# Nanobody design against a polyhydroxyalkanoic acid system protein

The target is a polyhydroxyalkanoic acid system protein from Gammaproteobacteria.

Target sequence: MSQISVERSHSLGLETARAKVGALAEKLTRDYGVECRWEGDTLQFSRTGVDGRIEVGEDKVRVDATLGFFFSALSSQIEHEIEKKLDKALQA

Starting nanobody, numbered sequentially rather than by an antibody scheme: QVQLQESGGGLVQAGGSLRLSCAASGSIDDEYLWTWYRQAPGKQREWVATMIEDDLILYASSVEGRFTLSRDNAKNTVYLQMNSLKPEDTAVYYCNLLTRRGDYWGQGTQVTVSS

Computed backbone of the complex, before any changes:
């Protein structure tokens, strides 16, 4: 299994960052069938072959994901996509 | 054992279209990755698109919107429809199938896009 960790700083504040991560979660559910659930300020997400979380803070967002066998073969591509989507979501 | 055969490459003018095929011999498990890569002379192999288990398709940003990956289950074949081709798409295109039983590669098919 592969693990991905991505962290980004932001100046949005917790409430705004949480809302933007929530909007991203809705897109992931619609486009990729990912189940998402908030636990406090941490969004848990999962689908077959991918489990992870997005921790939202006042000035940082951190994504950690564990990839199953097949998704591990694409770990570089998935990490790159996570970085791109997170950068886009956190733009002020 | 699975063998992959690519076809459909050729010479086309910029703005044109080609459809690549990758036919698999033998049974394919439900869990798989079916990927197209490409490699231009003197460059590193580049990921193009992957189909994951018949229900999720990912594209490299350089081809998104122009290339479409699909599968014909009856023929055990994936297709890469390449539209709006650019000279930068010139490469040998390789088909790859990853299953729990093995990692299989085709021999490649040349795509050349002239200006």
């Amino acid at each position: 299994m592969s693990q991905i960790s991505v962290e980004r700083s932001h100046s949005l504040g917790l409430e705004t960052a949480r809302a933007k991560v929530g909007a991203l979660a809705e897109k992931l559910t619609r486009d990729y069938g990912v189940e998402c659930r908030w636990e406090g300020d941490t969004l848990q997400f999962s689908r077959t072959g991918v489990d992870g979380r997005i921790e939202v803070g006042e000035d940082k967002v951190r994504v950690d994901a564990t990839l199953g066998f097949f998704f591990s073969a694409l770990s570089s591509q998935i990490e790159h996509e996570i970085e791109k989507k997170l950068d886009k979501a956190l733009q002020a | 054992q699975v063998q992959l055969q690519e076809s459909g490459g050729g010479l086309v003018q910029a703005g044109g279209s080609l459809r690549l095929s990758c036919a698999a011999s033998g049974s394919i498990d439900d869990e798989y990755l079916w990927t197209w890569y490409r490699q231009a002379p003197g460059k590193q192999r580049e990921w193009v698109a992957t189909m994951i288990e018949d229900d999720l398709i990912l594209y490299a940003s350089s081809v998104e919107g122009r290339f479409t990956l699909s599968r014909d289950n009856a023929k055990n074949t994936v297709y890469l429809q390449m539209n709006s081709l650019k000279p930068e798409d010139t490469a040998v295109y390789y088909c790859n199938l990853l299953t729990r039983r093995g990692d299989y590669w085709g021999q490649g098919t040349q795509v050349t896009v002239s200006s």

All structures and changes in binding described here are predictions, not measurements.

## CDR1 and CDR2 around target Phe70

Step 1 makes Leu33→Gln + Leu58→Arg in the starting nanobody, the first template. Leu33 rests against target Phe70 and Leu74, while Leu58 grazes target Tyr32 and Leu74. The pair is expected to hurt, and no reliable binding position emerges. Long polar side chains may suit this greasy patch poorly, but either change could be responsible.

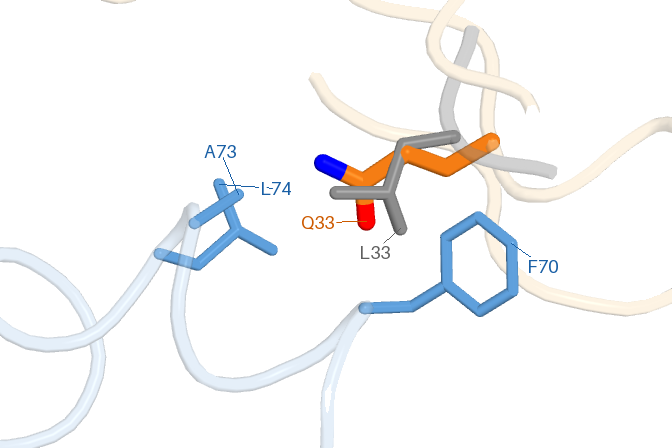
Leu33→Gln laid onto the template's pose near target Phe70, Ala73 and Leu74, with the old side chain gray, the new one orange and target residues blue. Throughout, dashed lines are the polar contacts of just the one model drawn; the text goes by what most predictions agree on, which may be fewer bonds.

Step 2 tries Glu31→Phe + Glu53→Met. Binder Glu31 lies against target Phe70, which Glu53 only brushes. Together they are expected to hurt. The nanobody's placement becomes uncertain, leaving no contacts to explain why.

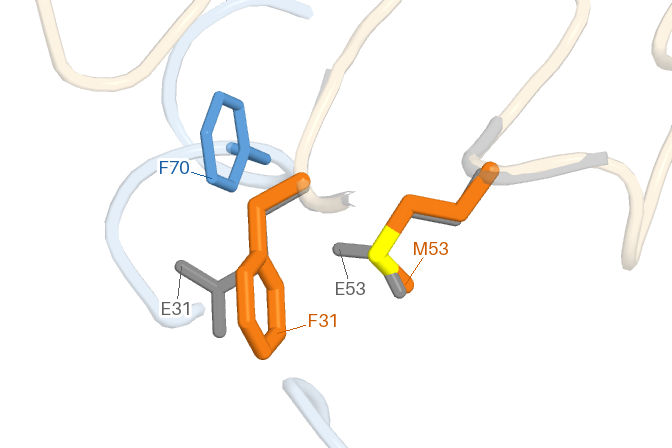
Glu31→Phe + Glu53→Met laid onto the template's pose beside target Phe70.

Step 3 is Glu53→Leu alone, at the same light contact with target Phe70. Predicted binding stays about level. Leucine meets the ring more fully, but that appears to add little, and the template keeps Glu53.

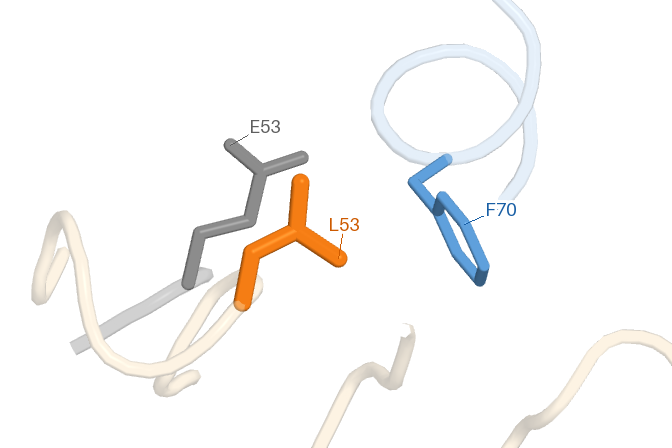
Glu53→Leu beside target Phe70.

In step 4, Leu33→Asn replaces the side chain resting on target Phe70 and Leu74. This is expected to help, and the variant becomes the template. Asn33 gives up Leu74 but stays against Phe70 and hydrogen-bonds to its backbone. Binder Ser61 also gains hydrogen bonds to target Glu81 and Lys84. The short amide probably satisfies a backbone group that leucine could only cover.

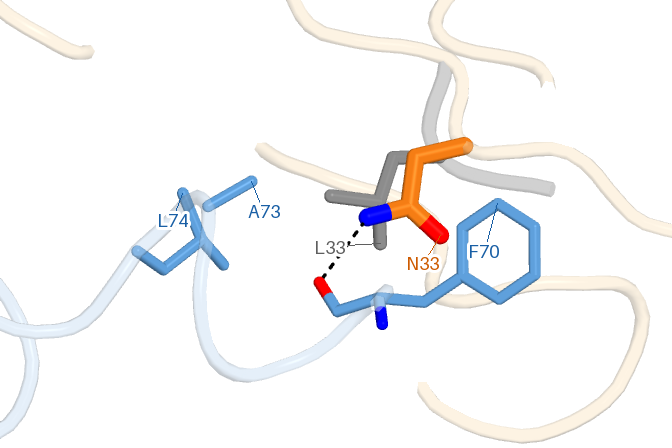
Leu33→Asn with target Phe70, Ala73 and Leu74.

Step 5 makes Tyr32→Glu in the binder, where the tyrosine skims target Phe70. It is expected to make little difference and is not kept. Glutamate is just as peripheral, which may explain the tolerance, although binder Leu56 gains contact with target Arg47.

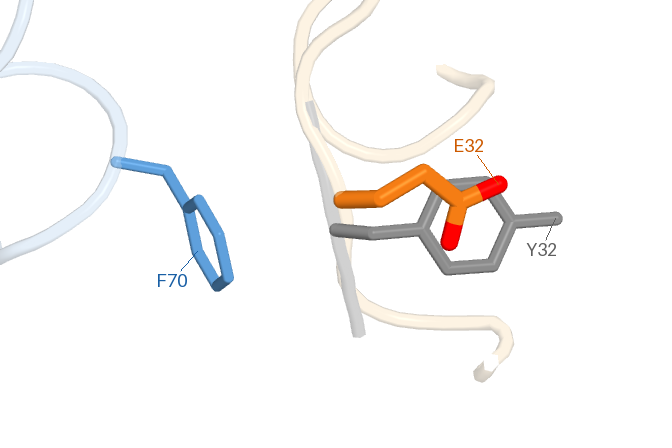
Binder Tyr32→Glu near target Phe70.

Step 6 combines Tyr32→Met + Ile52→Pro. Binder Tyr32 is at the edge of target Phe70, while Ile52 sits against target Phe71 and Leu74. The combination is expected to hurt badly and yields no dependable complex. Since position 32 tolerated glutamate, suspicion falls on proline, which restricts the backbone, though it is not tested alone.

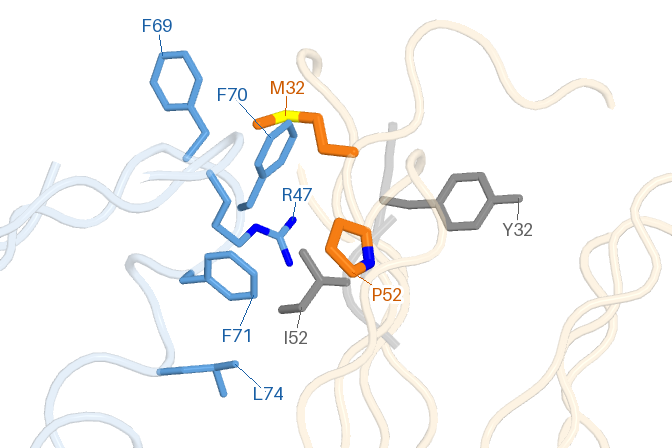
Ile52→Pro + Tyr32→Met with target Arg47, Phe69, Phe70, Phe71 and Leu74.

Step 7, Asn33→Ser, shortens the residue that touches target Phe70 and bonds to its backbone. The change is expected to hurt, and the binding position is no longer well defined. Serine may be too short to do both jobs, so polarity alone does not seem enough.

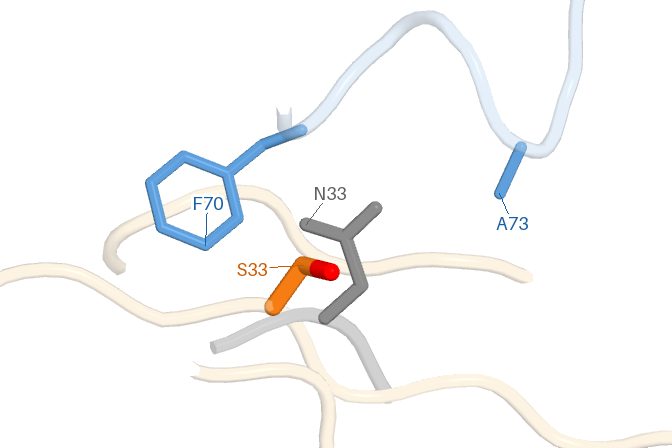
Asn33→Ser near target Phe70 and Ala73.

## CDR2 and CDR3 along target Phe69 to Leu74

Step 8 pairs Thr50→Val + Thr99→Ile. Thr50 contacts target Leu74, and Thr99 lightly touches target Phe69 and Phe70. These changes are expected to hurt severely, with no trustworthy placement. Both remove a hydroxyl that might support the nanobody's own structure, but their effects cannot be separated.

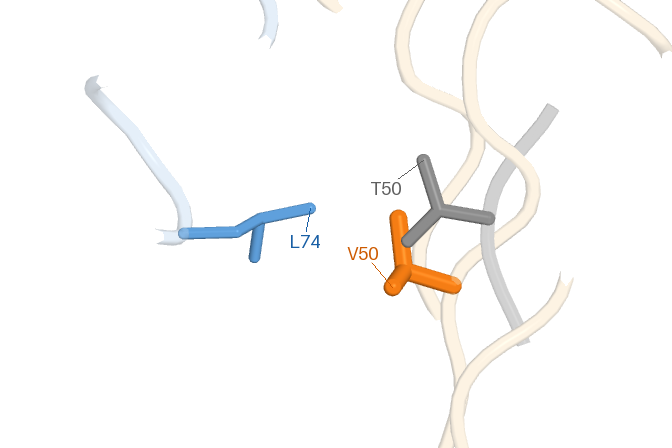
Thr50→Val beside target Leu74.

Step 9 is Leu58→Tyr, at a position just within reach of target Tyr32 and Leu74. It is expected to hurt a great deal, and the nanobody finds no convincing position. A large rigid ring may not fit here, although there are no contacts to confirm this.

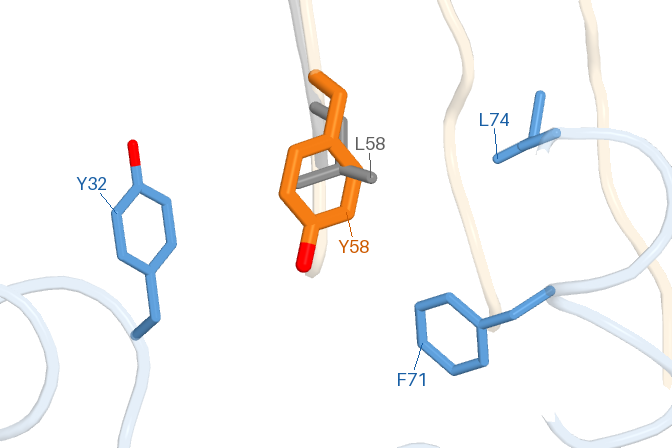
Leu58→Tyr near target Tyr32, Phe71 and Leu74.

Step 10 makes Glu53→Leu + Leu56→Phe. In this template, Glu53 lies against target Phe70, and Leu56 against target Tyr32 and Phe71. The pair is expected to help, and both enter the template. Leu53 holds the Phe70 contact, while Phe56 keeps leucine's partners and adds target Arg47. Binder Ser61 loses its hydrogen bonds to target Glu81 and Lys84. A ring plausibly suits a site lined by aromatics and an arginine. Leu53 was neutral in an earlier template, which points toward Phe56, though the two may cooperate.

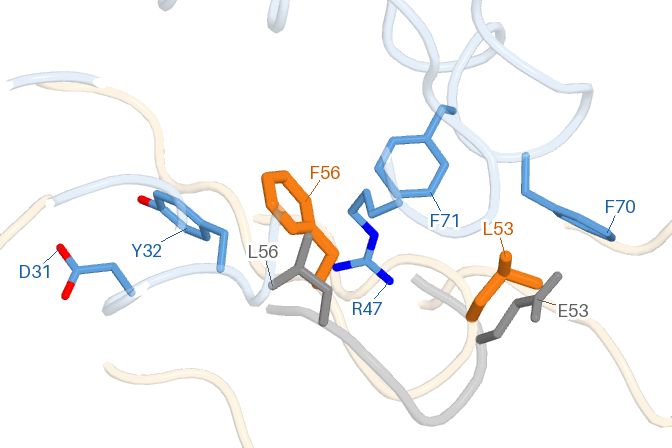
Leu56→Phe + Glu53→Leu with target Asp31, Tyr32, Arg47, Phe70 and Phe71.

In step 11, Leu98→Val trims a CDR3 residue on the fringe of target Phe69, Phe70 and Ala73. It is expected to hurt. Yet Val98 settles against Phe69 and binder Leu58 against target Leu74, so the contacts do not explain the loss.

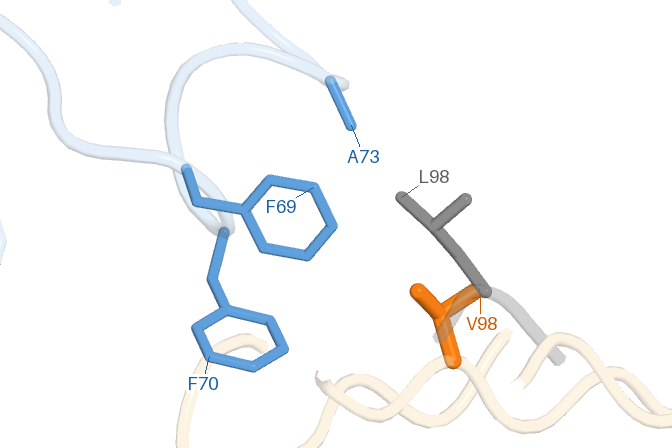
Leu98→Val near target Phe69, Phe70 and Ala73.

## CDR2 between target Arg47 and the helical surface

Step 12 tries Ile52→Met, where isoleucine now nestles among target Phe70, Phe71 and Leu74. The swap is expected to hurt. Methionine keeps the rings but loses Leu74, and binder Leu53 leaves Phe70. The salt bridge to target Arg47 passes from binder Asp55 to Asp54. Binder Ser61 bonds to target Glu81 again, and binder Glu64 is no longer near that like charge. These apparent gains do not compensate, suggesting that isoleucine's compact, branched shape matters more.

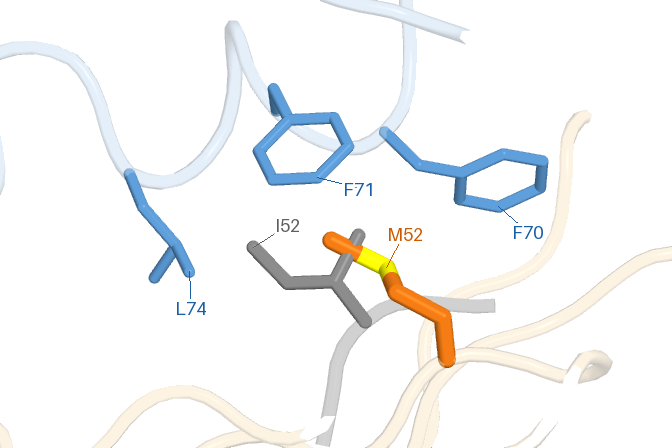
Ile52→Met with target Phe70, Phe71 and Leu74.

Step 13 is Ile52→Leu + Phe56→Tyr. Ile52 contacts target Phe70, Phe71 and Leu74, and Phe56 contacts target Tyr32, Arg47 and Phe71. Jointly they are expected to hurt sharply. The nanobody shifts: Leu52 retains only Phe71, Tyr56 lies along target Asp31, Tyr32 and Gly33, and binder Asp54 takes over Asp55's salt bridge. The added hydroxyl may push the ring out of its site, but both positions have changed.

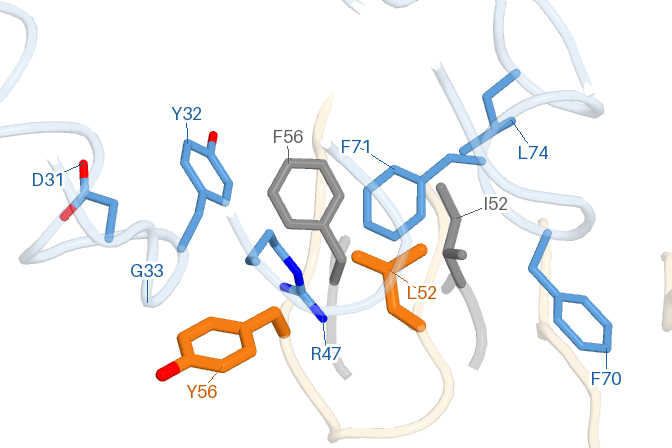
Phe56→Tyr + Ile52→Leu with target Asp31, Tyr32, Gly33, Arg47, Phe70, Phe71 and Leu74.

Step 14 makes Ile52→Leu + Tyr59→Phe, changing the residue among target Phe70, Phe71 and Leu74 and one that grazes target Glu81. This pairing is expected to hurt. Both new residues keep the old contacts and binder Leu98 gains target Phe69, but the salt bridge from binder Asp55 to target Arg47 disappears. Leucine's different branching may nudge the loop. The larger loss in step 13 hints that Tyr56 carried a cost of its own.

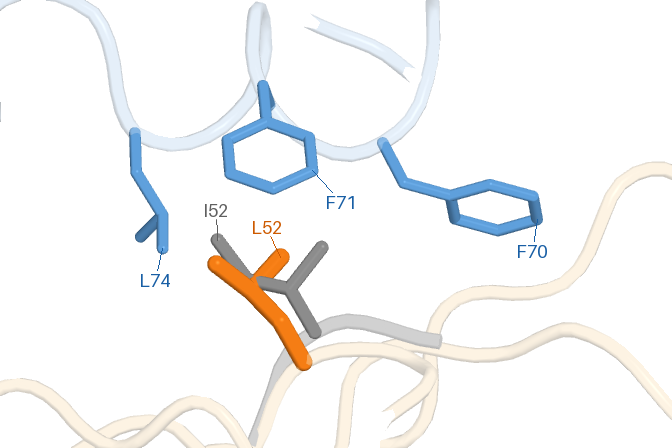
Ile52→Leu with target Phe70, Phe71 and Leu74.

Step 15, Ile57→Leu, alters a residue in faint contact with target Tyr32. It is expected to help and is carried into the template. Leu57 has no lasting contact with the target, but neighboring Leu58 now rests on target Leu74. The benefit is probably indirect, perhaps through CDR2's shape, since that same contact appeared in step 11 without a net gain.

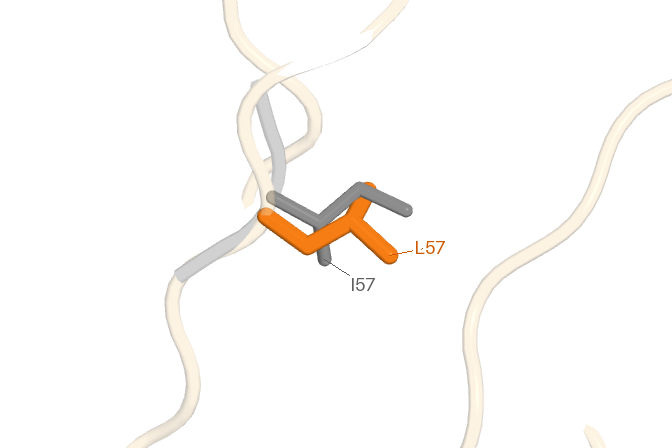
Ile57→Leu, with no target residue close enough to be drawn.

Step 16 puts Ile52→Asn into the cluster of target Phe70, Phe71 and Leu74. It is expected to hurt greatly. Asn52 touches only Phe71, and binder Trp47 loses Leu74. Binder Leu58 slides from target Leu74 and Ile78 toward Gln77 and Glu81. An amide among these nonpolar side chains likely loosens the surrounding fit too.

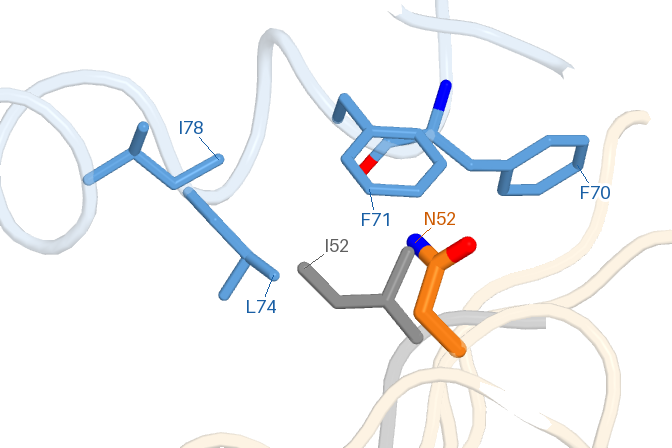
Ile52→Asn with target Phe70, Phe71, Leu74 and Ile78.

Step 17 combines Phe56→Ala + Thr99→Val. Phe56 spans target Tyr32, Arg47 and Phe71, while Thr99 skims target Phe69 and Phe70. The two are expected to hurt. Ala56 reaches only Phe71 and Val99 remains marginal, though binder Leu53 gains target Phe71 and Leu98 gains Phe70. Losing the ring is the likelier cause, but it is not isolated.

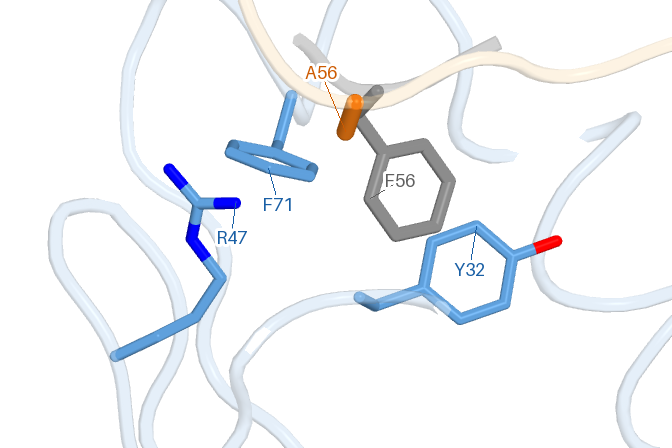
Phe56→Ala with target Tyr32, Arg47 and Phe71.

Step 18 is Leu53→Pro, at a side chain leaning on target Phe70. The change is expected to hurt heavily. Proline keeps that contact and its backbone hydrogen-bonds to target Arg47, but binder Asp55 loses its salt bridge there. Glutamate and leucine were both tolerated, so the trouble probably lies in proline's constraint on the loop.

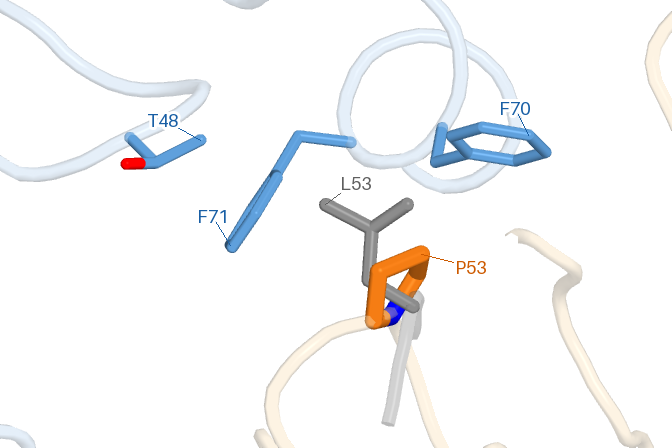
Leu53→Pro with target Thr48, Phe70 and Phe71.

Step 19 makes Glu31→Arg + Leu58→Pro. Binder Glu31 lies against target Phe70, and Leu58 covers target Leu74 and Ile78. Together they are expected to hurt badly. Arg31 still meets Phe70, whereas Pro58 loses Ile78 and hardly reaches Leu74. That lost cover is a plausible cause, though the charge reversal may contribute.

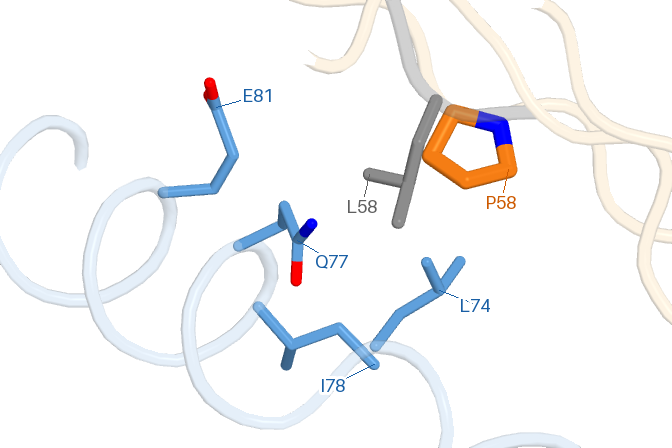
Leu58→Pro with target Leu74, Gln77, Ile78 and Glu81.

## The whole interface

The best design is the template from step 15, carrying Leu33→Asn + Glu53→Leu + Leu56→Phe + Ile57→Leu. It is predicted to bind far better than the starting nanobody, with a confidently modelled interface.

Final sequence: QVQLQESGGGLVQAGGSLRLSCAASGSIDDEYNWTWYRQAPGKQREWVATMILDDFLLYASSVEGRFTLSRDNAKNTVYLQMNSLKPEDTAVYYCNLLTRRGDYWGQGTQVTVSS

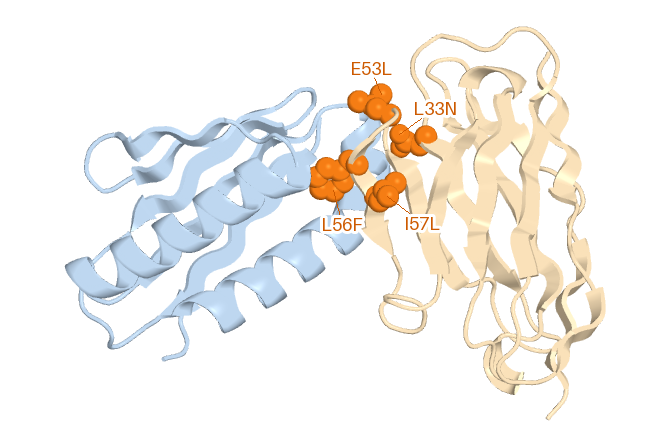
The final complex, with the target pale blue, the binder pale orange and the side chains that differ from the start as orange spheres.

The predictions favor a binder that closely covers the target's hydrophobic helical patch of Phe69, Phe70, Phe71, Leu74 and Ile78. On the binder, they favor isoleucine at 52 in the middle of that patch, asparagine at 33 to reach the Phe70 backbone, and phenylalanine at 56 against target Tyr32, Arg47 and Phe71. Leucine suits 58 and 98 and, apparently indirectly, 57, while 53 accepts leucine or glutamate. Binder Glu31, Trp47, Thr50 and Arg100 complete the cover, though none is tested alone.

Binder Asp55's salt bridge to target Arg47 looks worth preserving, as every variant seen to lose it is predicted to bind less well. Ser61's hydrogen bonds appear dispensable, and binder Glu64 remains near the like charge of target Glu81. The predictions argue against proline in CDR2, a polar or differently shaped residue at 52, serine at 33 and tyrosine at 58.